# Side-chain variation in a minibinder against a Rothia 2'-5' RNA ligase family protein

The starting design is a 79-residue helical minibinder, modelled against a 2'-5' RNA ligase family protein from Rothia. Every structure and outcome described here is a computational prediction, not a measurement.

Target sequence: MASSPTIDPDRRYLSIVAEVPAMVSARLVSWRASQGLVGPVAESCHITILISEDTGGDPLRSIEQAVTGIGPVQVGLGPAATFEPVTPVTYLPVVAGADRLTLIHVACQKAVGESVSPFPYEPHLTLANHAPAPSLAASLRDFATLPPALAHFTMNRLTVYRFSAGSWQQLGTIRL

Starting design: GPITREELAEMVREAVRTASGQRDFMRKAAAILEEYKERNPDVSDEEALELLQEVMDEAASEAIFGEPMPKGFLDLLVF

This is the structural model for those sequences.
Amino acid sequence: MASSPTIDPDRRYLSIVAEVPAMVSARLVSWRASQGLVGPVAESCHITILISEDTGGDPLRSIEQAVTGIGPVQVGLGPAATFEPVTPVTYLPVVAGADRLTLIHVACQKAVGESVSPFPYEPHLTLANHAPAPSLAASLRDFATLPPALAHFTMNRLTVYRFSAGSWQQLGTIRL
Amino acid sequence: GPITREELAEMVREAVRTASGQRDFMRKAAAILEEYKERNPDVSDEEALELLQEVMDEAASEAIFGEPMPKGFLDLLVF
Repeated sequence: MASSPTIDPDRRYLSIVAEVPAMVSARLVSWRASQGLVGPVAESCHITILISEDTGGDPLRSIEQAVTGIGPVQVGLGPAATFEPVTPVTYLPVVAGADRLTLIHVACQKAVGESVSPFPYEPHLTLANHAPAPSLAASLRDFATLPPALAHFTMNRLTVYRFSAGSWQQLGTIRL
Repeated sequence: GPITREELAEMVREAVRTASGQRDFMRKAAAILEEYKERNPDVSDEEALELLQEVMDEAASEAIFGEPMPKGFLDLLVF
């Protein structure tokens, strides 16, 4: 259960994330460790589908029903990009399969509520999160070109989390 | 002349309204930051960024909830 000290603990959210294959996750976590980026946040590897306000009900069942029939997604990741200087975050954008992830995003919104983001959905995998400048620069250099095993993979599982009382708790997983 | 807090907030709200997505918004925000620093040379880089992030939290949350939220909203957007 991950703690998120920057999020207001009185707020309640649902998060739906696409899981990445274990081999992709292991590679990215290993790279983060080489940069001194360690701990529960650095060990998390996912593509966010939706964060919405939690209005109760049975979100796991509702999401499962809404995504029935969409099936696995062939995901392609692009070269590392940065949100600097605004935030010290680098990420891998989704450059293939974004339309299918968007179908899942829309289905999840119908099931549990609208995104807390005011922007159109743009899927990505956060690479370095609130990292020192040398690590951000390293991510842009080291992931300017991706090895094929990282660049393309099948995503076939969603994980649903609930944020309450200051932390995220896993509610369950859904197979696509 | 210097850009006031109220003027910065309006620039950010316009960026929220016109951005084609999160990546475009972050690029627009970076441009706003540079303009703010240029027109407010007595403000340190760290102070300028902190103010921008506060205004971004307010503007983005107002777009969704109709009111500003506590700090940390930007972290949800990059999650």

The binder's first three helices lie against two target loops. Binder Met26, Ala29, Ala30, Leu33, Leu49 and Met56 gather around the loop carrying Phe83, Pro85 and Val86, while binder Val16, Ala19, Phe25 and Ile64 follow the loop running from Val116 to Glu122. Binder Gln22 bridges the two. The fourth helix and C-terminus reach the target's strands at Tyr13, Thr48, Ile51 and Thr126.

## 1. Met56→Ile and Phe79→His

If Met56→Ile and Phe79→His are made together, binding is predicted to improve on the starting design, and this variant becomes the current lead. In the third helix, Ile56 only grazes target Val86, against which methionine rests. At the C-terminus, His79 keeps phenylalanine's contact with target Ile51 and its backbone hydrogen bond to target Thr48. These contacts do not explain the gain, and neither edit can be credited alone.

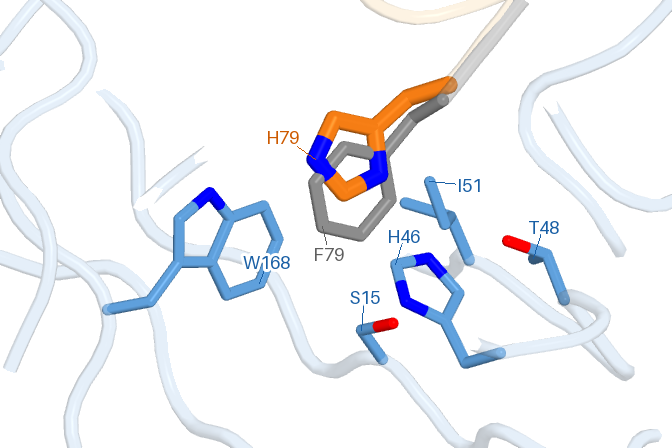
Phe79→His near target Thr48 and Ile51, with the old side chain in gray, the new one in orange and target residues in blue. Dashes in these pictures mark polar contacts in a single prediction; some don't hold up in repeat predictions, and the text doesn't count them.

## 2. Ala60→Leu

Variant Ala60→Leu behaves, in prediction, as a binder equivalent to the current lead, and is not retained. Alanine in the third helix scarcely reaches target Pro118, whereas leucine meets both Pro118 and Phe119. Contacts shift elsewhere too, with binder Phe65 and Phe73 leaving target Val116, so gains and losses may cancel.

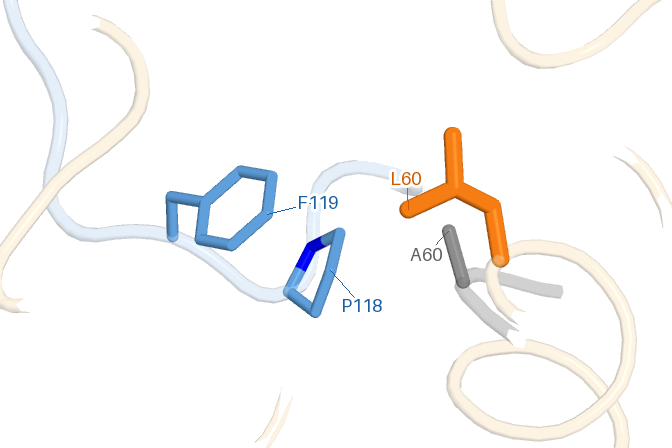
Ala60→Leu beside target Pro118 and Phe119.

## 3. Ala19→Leu, Arg23→Trp and Phe65→Leu

The binder with Ala19→Leu, Arg23→Trp and Phe65→Leu is a far weaker predicted hit than the current lead. In the second helix, Trp23 retains hydrogen bonds to target Tyr91 and Glu122 and spreads onto Phe83 and Pro93. However, binder loop residue 19 loses target Phe119, and binder residue 65 loses target Val116. These hydrophobic losses may outweigh tryptophan's broader footprint, although the edits cannot be separated.

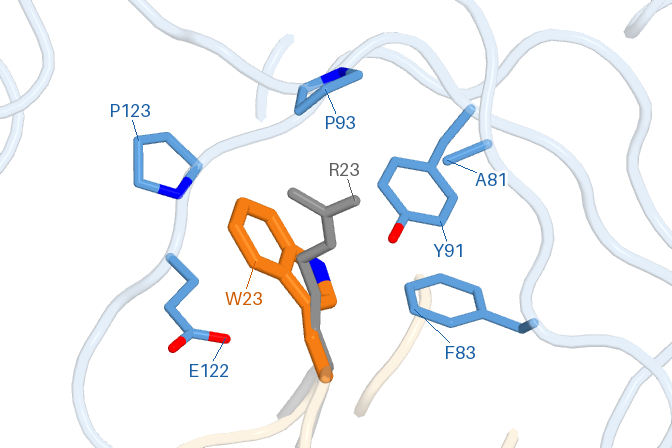
Arg23→Trp among target Phe83, Tyr91, Pro93 and Glu122.

## 4. Gln53→Phe, Ile64→Trp and Leu76→Met

If Gln53→Phe, Ile64→Trp and Leu76→Met are introduced into the current lead, binding is expected to be severely compromised. Binder Phe53 touches target Pro5, Val86 and Thr87, but its ring cannot reproduce glutamine's hydrogen bond to the Val86 backbone. Binder Trp64 gives up target Val116, and binder Met76 gives up target Ile51. Any of these losses could contribute.

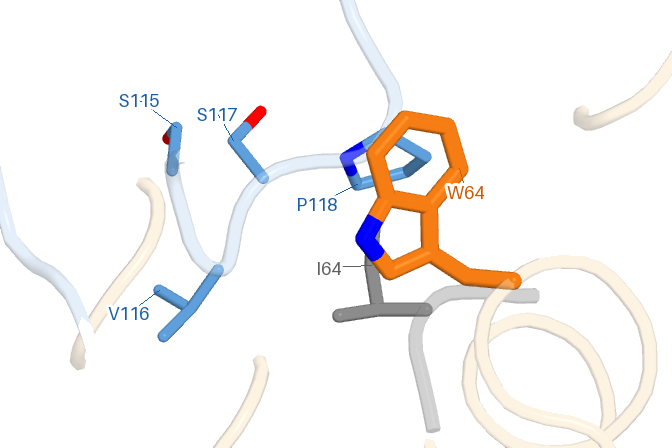
Ile64→Trp alongside target Val116, Ser117 and Pro118.

## 5. His79→Leu

Variant His79→Leu is modelled as roughly equivalent to the current lead, which keeps histidine. Leucine adds a contact with target Met1 while preserving the Ile51 contact and the hydrogen bond to Thr48. That bond uses the binder's backbone, which may explain why this position accepts quite different side chains.

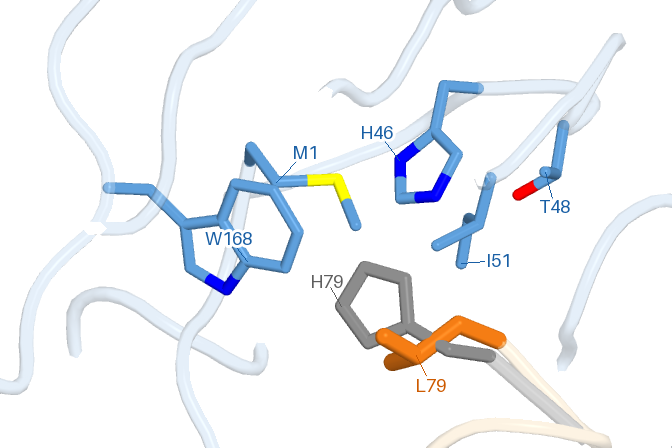
His79→Leu near target Met1, Thr48 and Ile51.

## 6. Ile64→Val and Pro70→Ile

With Ile64→Val and Pro70→Ile, the binder is predicted to be a comparable hit, and the current lead stands. Valine, one carbon smaller, loses target Ser117 but holds Val116 and Pro118. Binder loop residue 70 trades target Asp8 for Arg11, which binder Met69 relinquishes. The main hydrophobic contacts survive, plausibly accounting for the neutral result.

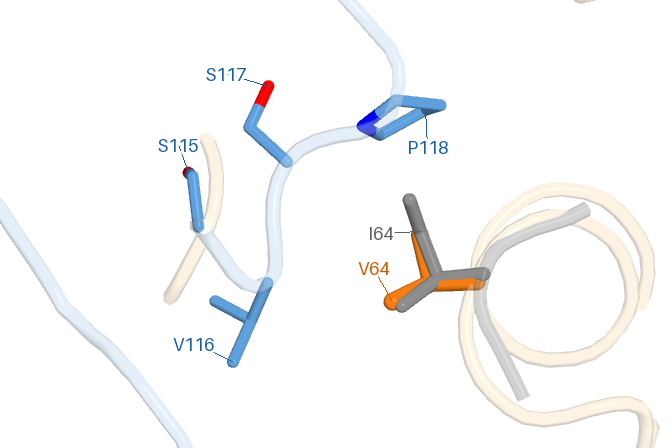
Ile64→Val beside target Val116, Ser117 and Pro118.

## 7. Val78→Phe

If Val78→Phe is made, predicted binding falls below that of the current lead. Both side chains meet target Phe83 from the fourth helix, so the larger ring gains no new partner, and nearby binder Asp75 loses its hydrogen bond to target Thr6. The added bulk may disturb how this helix sits.

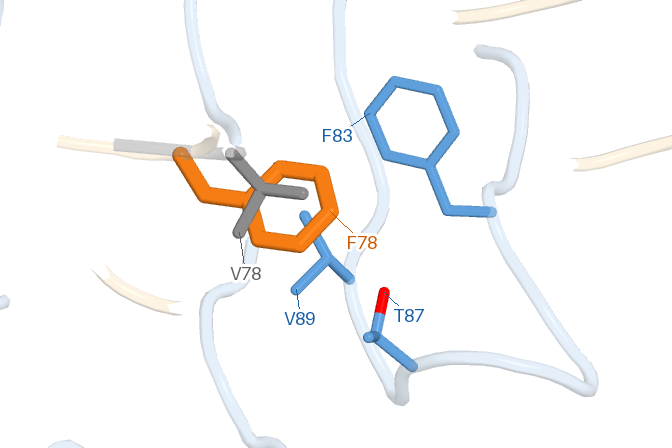
Val78→Phe near target Phe83, Thr87 and Val89.

## 8. Ile56→Leu

Variant Ile56→Leu behaves in the model as a poorer binder than the current lead. Both isomers make only glancing contact with target Val86, so the interface offers no explanation. Their different branching may matter for packing within the binder itself.

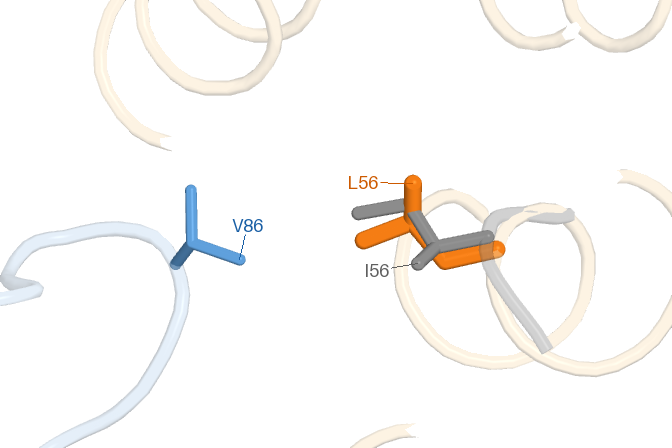
Ile56→Leu opposite target Val86.

## 9. Leu49→Gln and Val78→Ala

The binder carrying Leu49→Gln and Val78→Ala is computed to be a weaker hit than the current lead. In the third helix, polar Gln49 abandons target Val86 and merely brushes Pro85. Binder Ala78 loses target Phe83, although it meets Val89 and forms a backbone hydrogen bond to Thr126. Both edits remove nonpolar surface from the same target loop, a likely cost that this step cannot apportion.

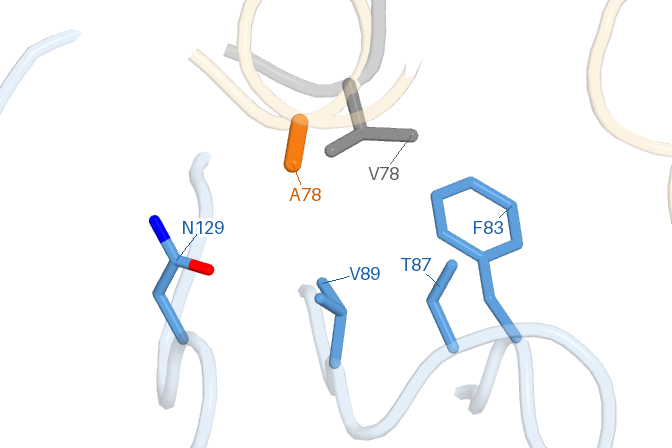
Val78→Ala with target Phe83, Thr87, Val89 and Asn129.

## 10. Val16→Leu

If Val16→Leu is applied to the current lead, binding is predicted to suffer. This first-helix residue shifts from target Pro118 to Phe119. Binder Leu77 also gains Phe119, but binder Ala19 loses it, and binder Pro70 leaves target Asp8. Leucine branches farther from the backbone than valine does and may fit less well against the target's proline ring.

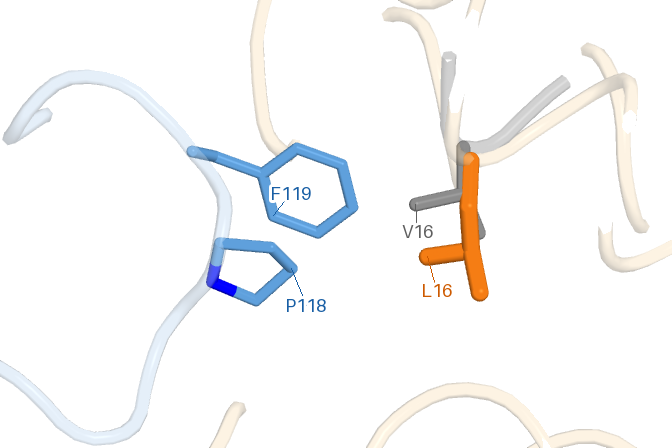
Val16→Leu next to target Pro118 and Phe119.

## 11. Gly21→Leu, Arg23→Ser and Ala29→Leu

The variant combining Gly21→Leu, Arg23→Ser and Ala29→Leu is modelled as a much poorer binder than the current lead. Binder Leu21 settles against target Pro120 and Glu122, and binder Leu29 against target Val86. The short Ser23 hydrogen-bonds to target Glu122 but forfeits arginine's packing and hydrogen bond with target Tyr91. Binder Val16, Gln22 and Ile64 also lose hydrophobic partners, suggesting a wider disturbance that the new contacts do not repay.

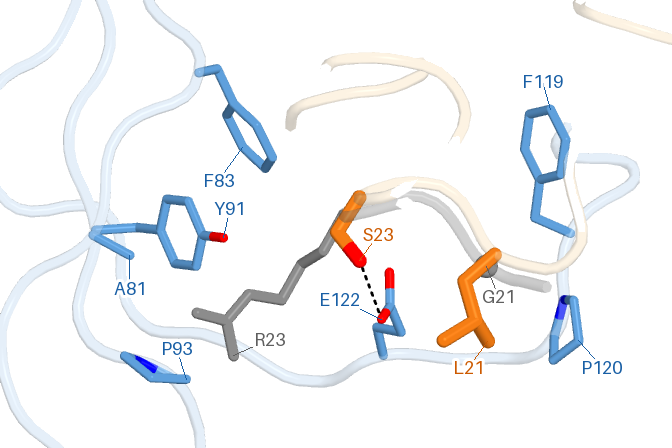
Arg23→Ser and Gly21→Leu near target Tyr91, Pro120 and Glu122.

## 12. Val16→Ile, Ile64→Val and His79→Leu

The binder with Val16→Ile, Ile64→Val and His79→Leu is a stronger predicted hit and becomes the current lead. Binder Ile16 keeps valine's β-branch and its contact with target Pro118 while extending to Phe119. Binder Val64 again releases target Ser117, and Leu79 preserves the terminal contacts. Because those two edits appear in neutral variants at steps 5 and 6, Ile16 is a plausible contributor, but it is never tested alone.

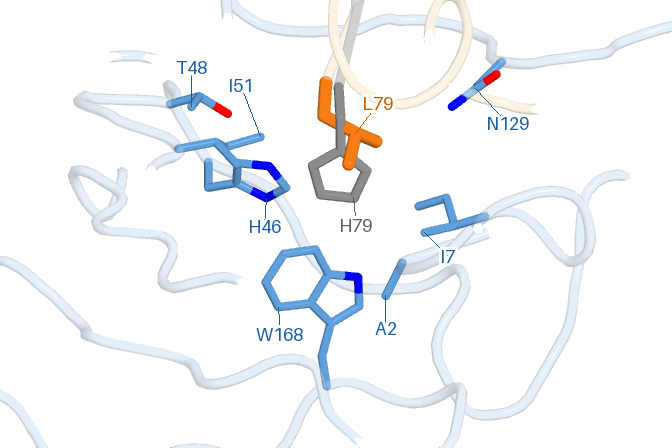
His79→Leu among target His46, Thr48, Ile51 and Trp168.

## 13. Gln22→Leu

If Gln22→Leu is made, binding is expected to improve, and the edit joins the current lead. In the second helix, either residue lies against target Phe83 and Phe119 and bonds to target Glu122 through its backbone. The gain therefore probably reflects chemistry: leucine suits two aromatic neighbours without the cost of burying a polar amide. It comes despite binder Pro70 losing target Asp8 and binder Leu77 losing target Val116.

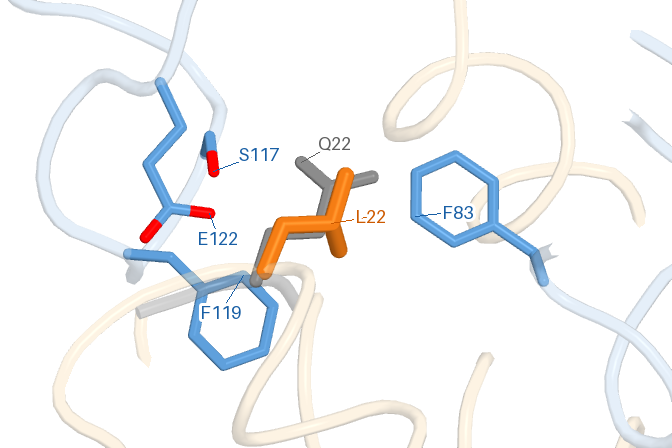
Gln22→Leu with target Phe83, Phe119 and Glu122.

## 14. Phe25→Ser

Variant Phe25→Ser behaves, by computation, as a far weaker binder than the current lead. Serine in the second helix still contacts target Phe119, but offers a small hydroxyl group in place of a broad aromatic face. Binder Ala19 also leaves Phe119, and binder Arg23 no longer rests against target Tyr91. The ring probably both covers the target and supports neighbouring binder residues.

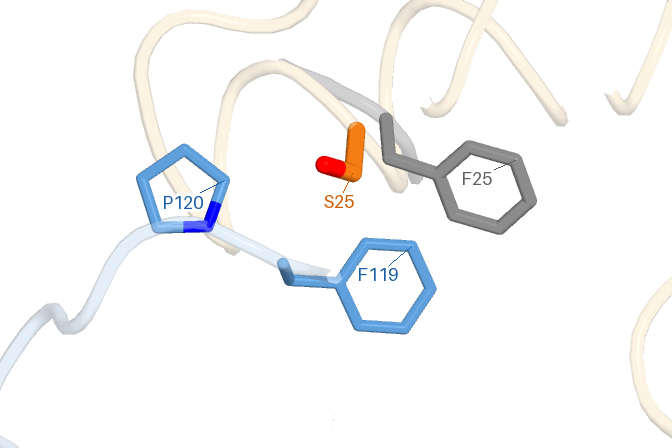
Phe25→Ser beside target Phe119 and Pro120.

## 15. Phe25→Leu, Met26→Trp and Gly72→Gln

With Phe25→Leu, Met26→Trp and Gly72→Gln, the binder is predicted to be a much weaker hit than the current lead. Before the edits, binder Phe25 meets target Phe119, binder Met26 meets target Phe83 and Val86, and binder loop residue Gly72 skims target Thr6 and Ile7. The variant cannot be placed reliably on the target, so its contacts are unknown. Crowding by tryptophan is one possible cause.

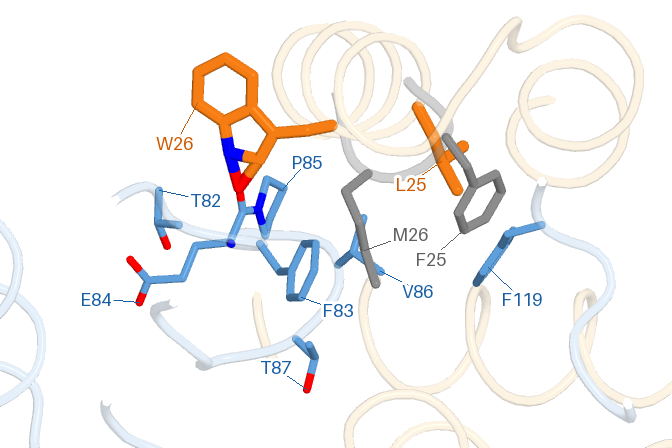
Met26→Trp and Phe25→Leu with target Phe83, Val86 and Phe119.

## The final design and what the target favors

The best design overall comes from step 13, and its predicted binding is far better than that of the start, with a confidently modelled interface. It carries Val16→Ile, Gln22→Leu, Met56→Ile, Ile64→Val and Phe79→Leu, the last by way of histidine.

Final design: GPITREELAEMVREAIRTASGLRDFMRKAAAILEEYKERNPDVSDEEALELLQEVIDEAASEAVFGEPMPKGFLDLLVL

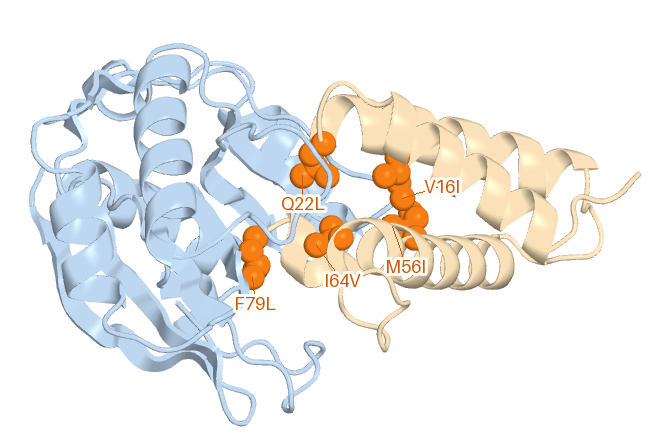
The final complex, with the target in pale blue, the binder in pale orange and the side chains that differ from the start as orange spheres.

The predictions favor closely fitted hydrophobic cover of the target's Phe83–Val86 and Val116–Phe119 segments. On the binder, the clearest preferences are for leucine at 22, an aromatic ring at 25, a β-branched residue at 16 and compact valine at 78. Isoleucine is favored over leucine at 56, despite little target contact. Evidence from combined edits more tentatively supports keeping Ala19 small and retaining nonpolar Met26, Leu49, Phe65 and Leu76.

The favored designs also keep hydrogen bonds from binder Arg23 to target Tyr91, from binder Gln53 to the target Val86 backbone, and from binder Asp75 to target Thr6 and His130. Binder position 64 accepts isoleucine or valine, and position 79 histidine or leucine. The predictions argue against polar side chains facing target Phe119, leucine at 16 and extra bulk at 78, and they give no reward to larger residues that add contacts while displacing established ones.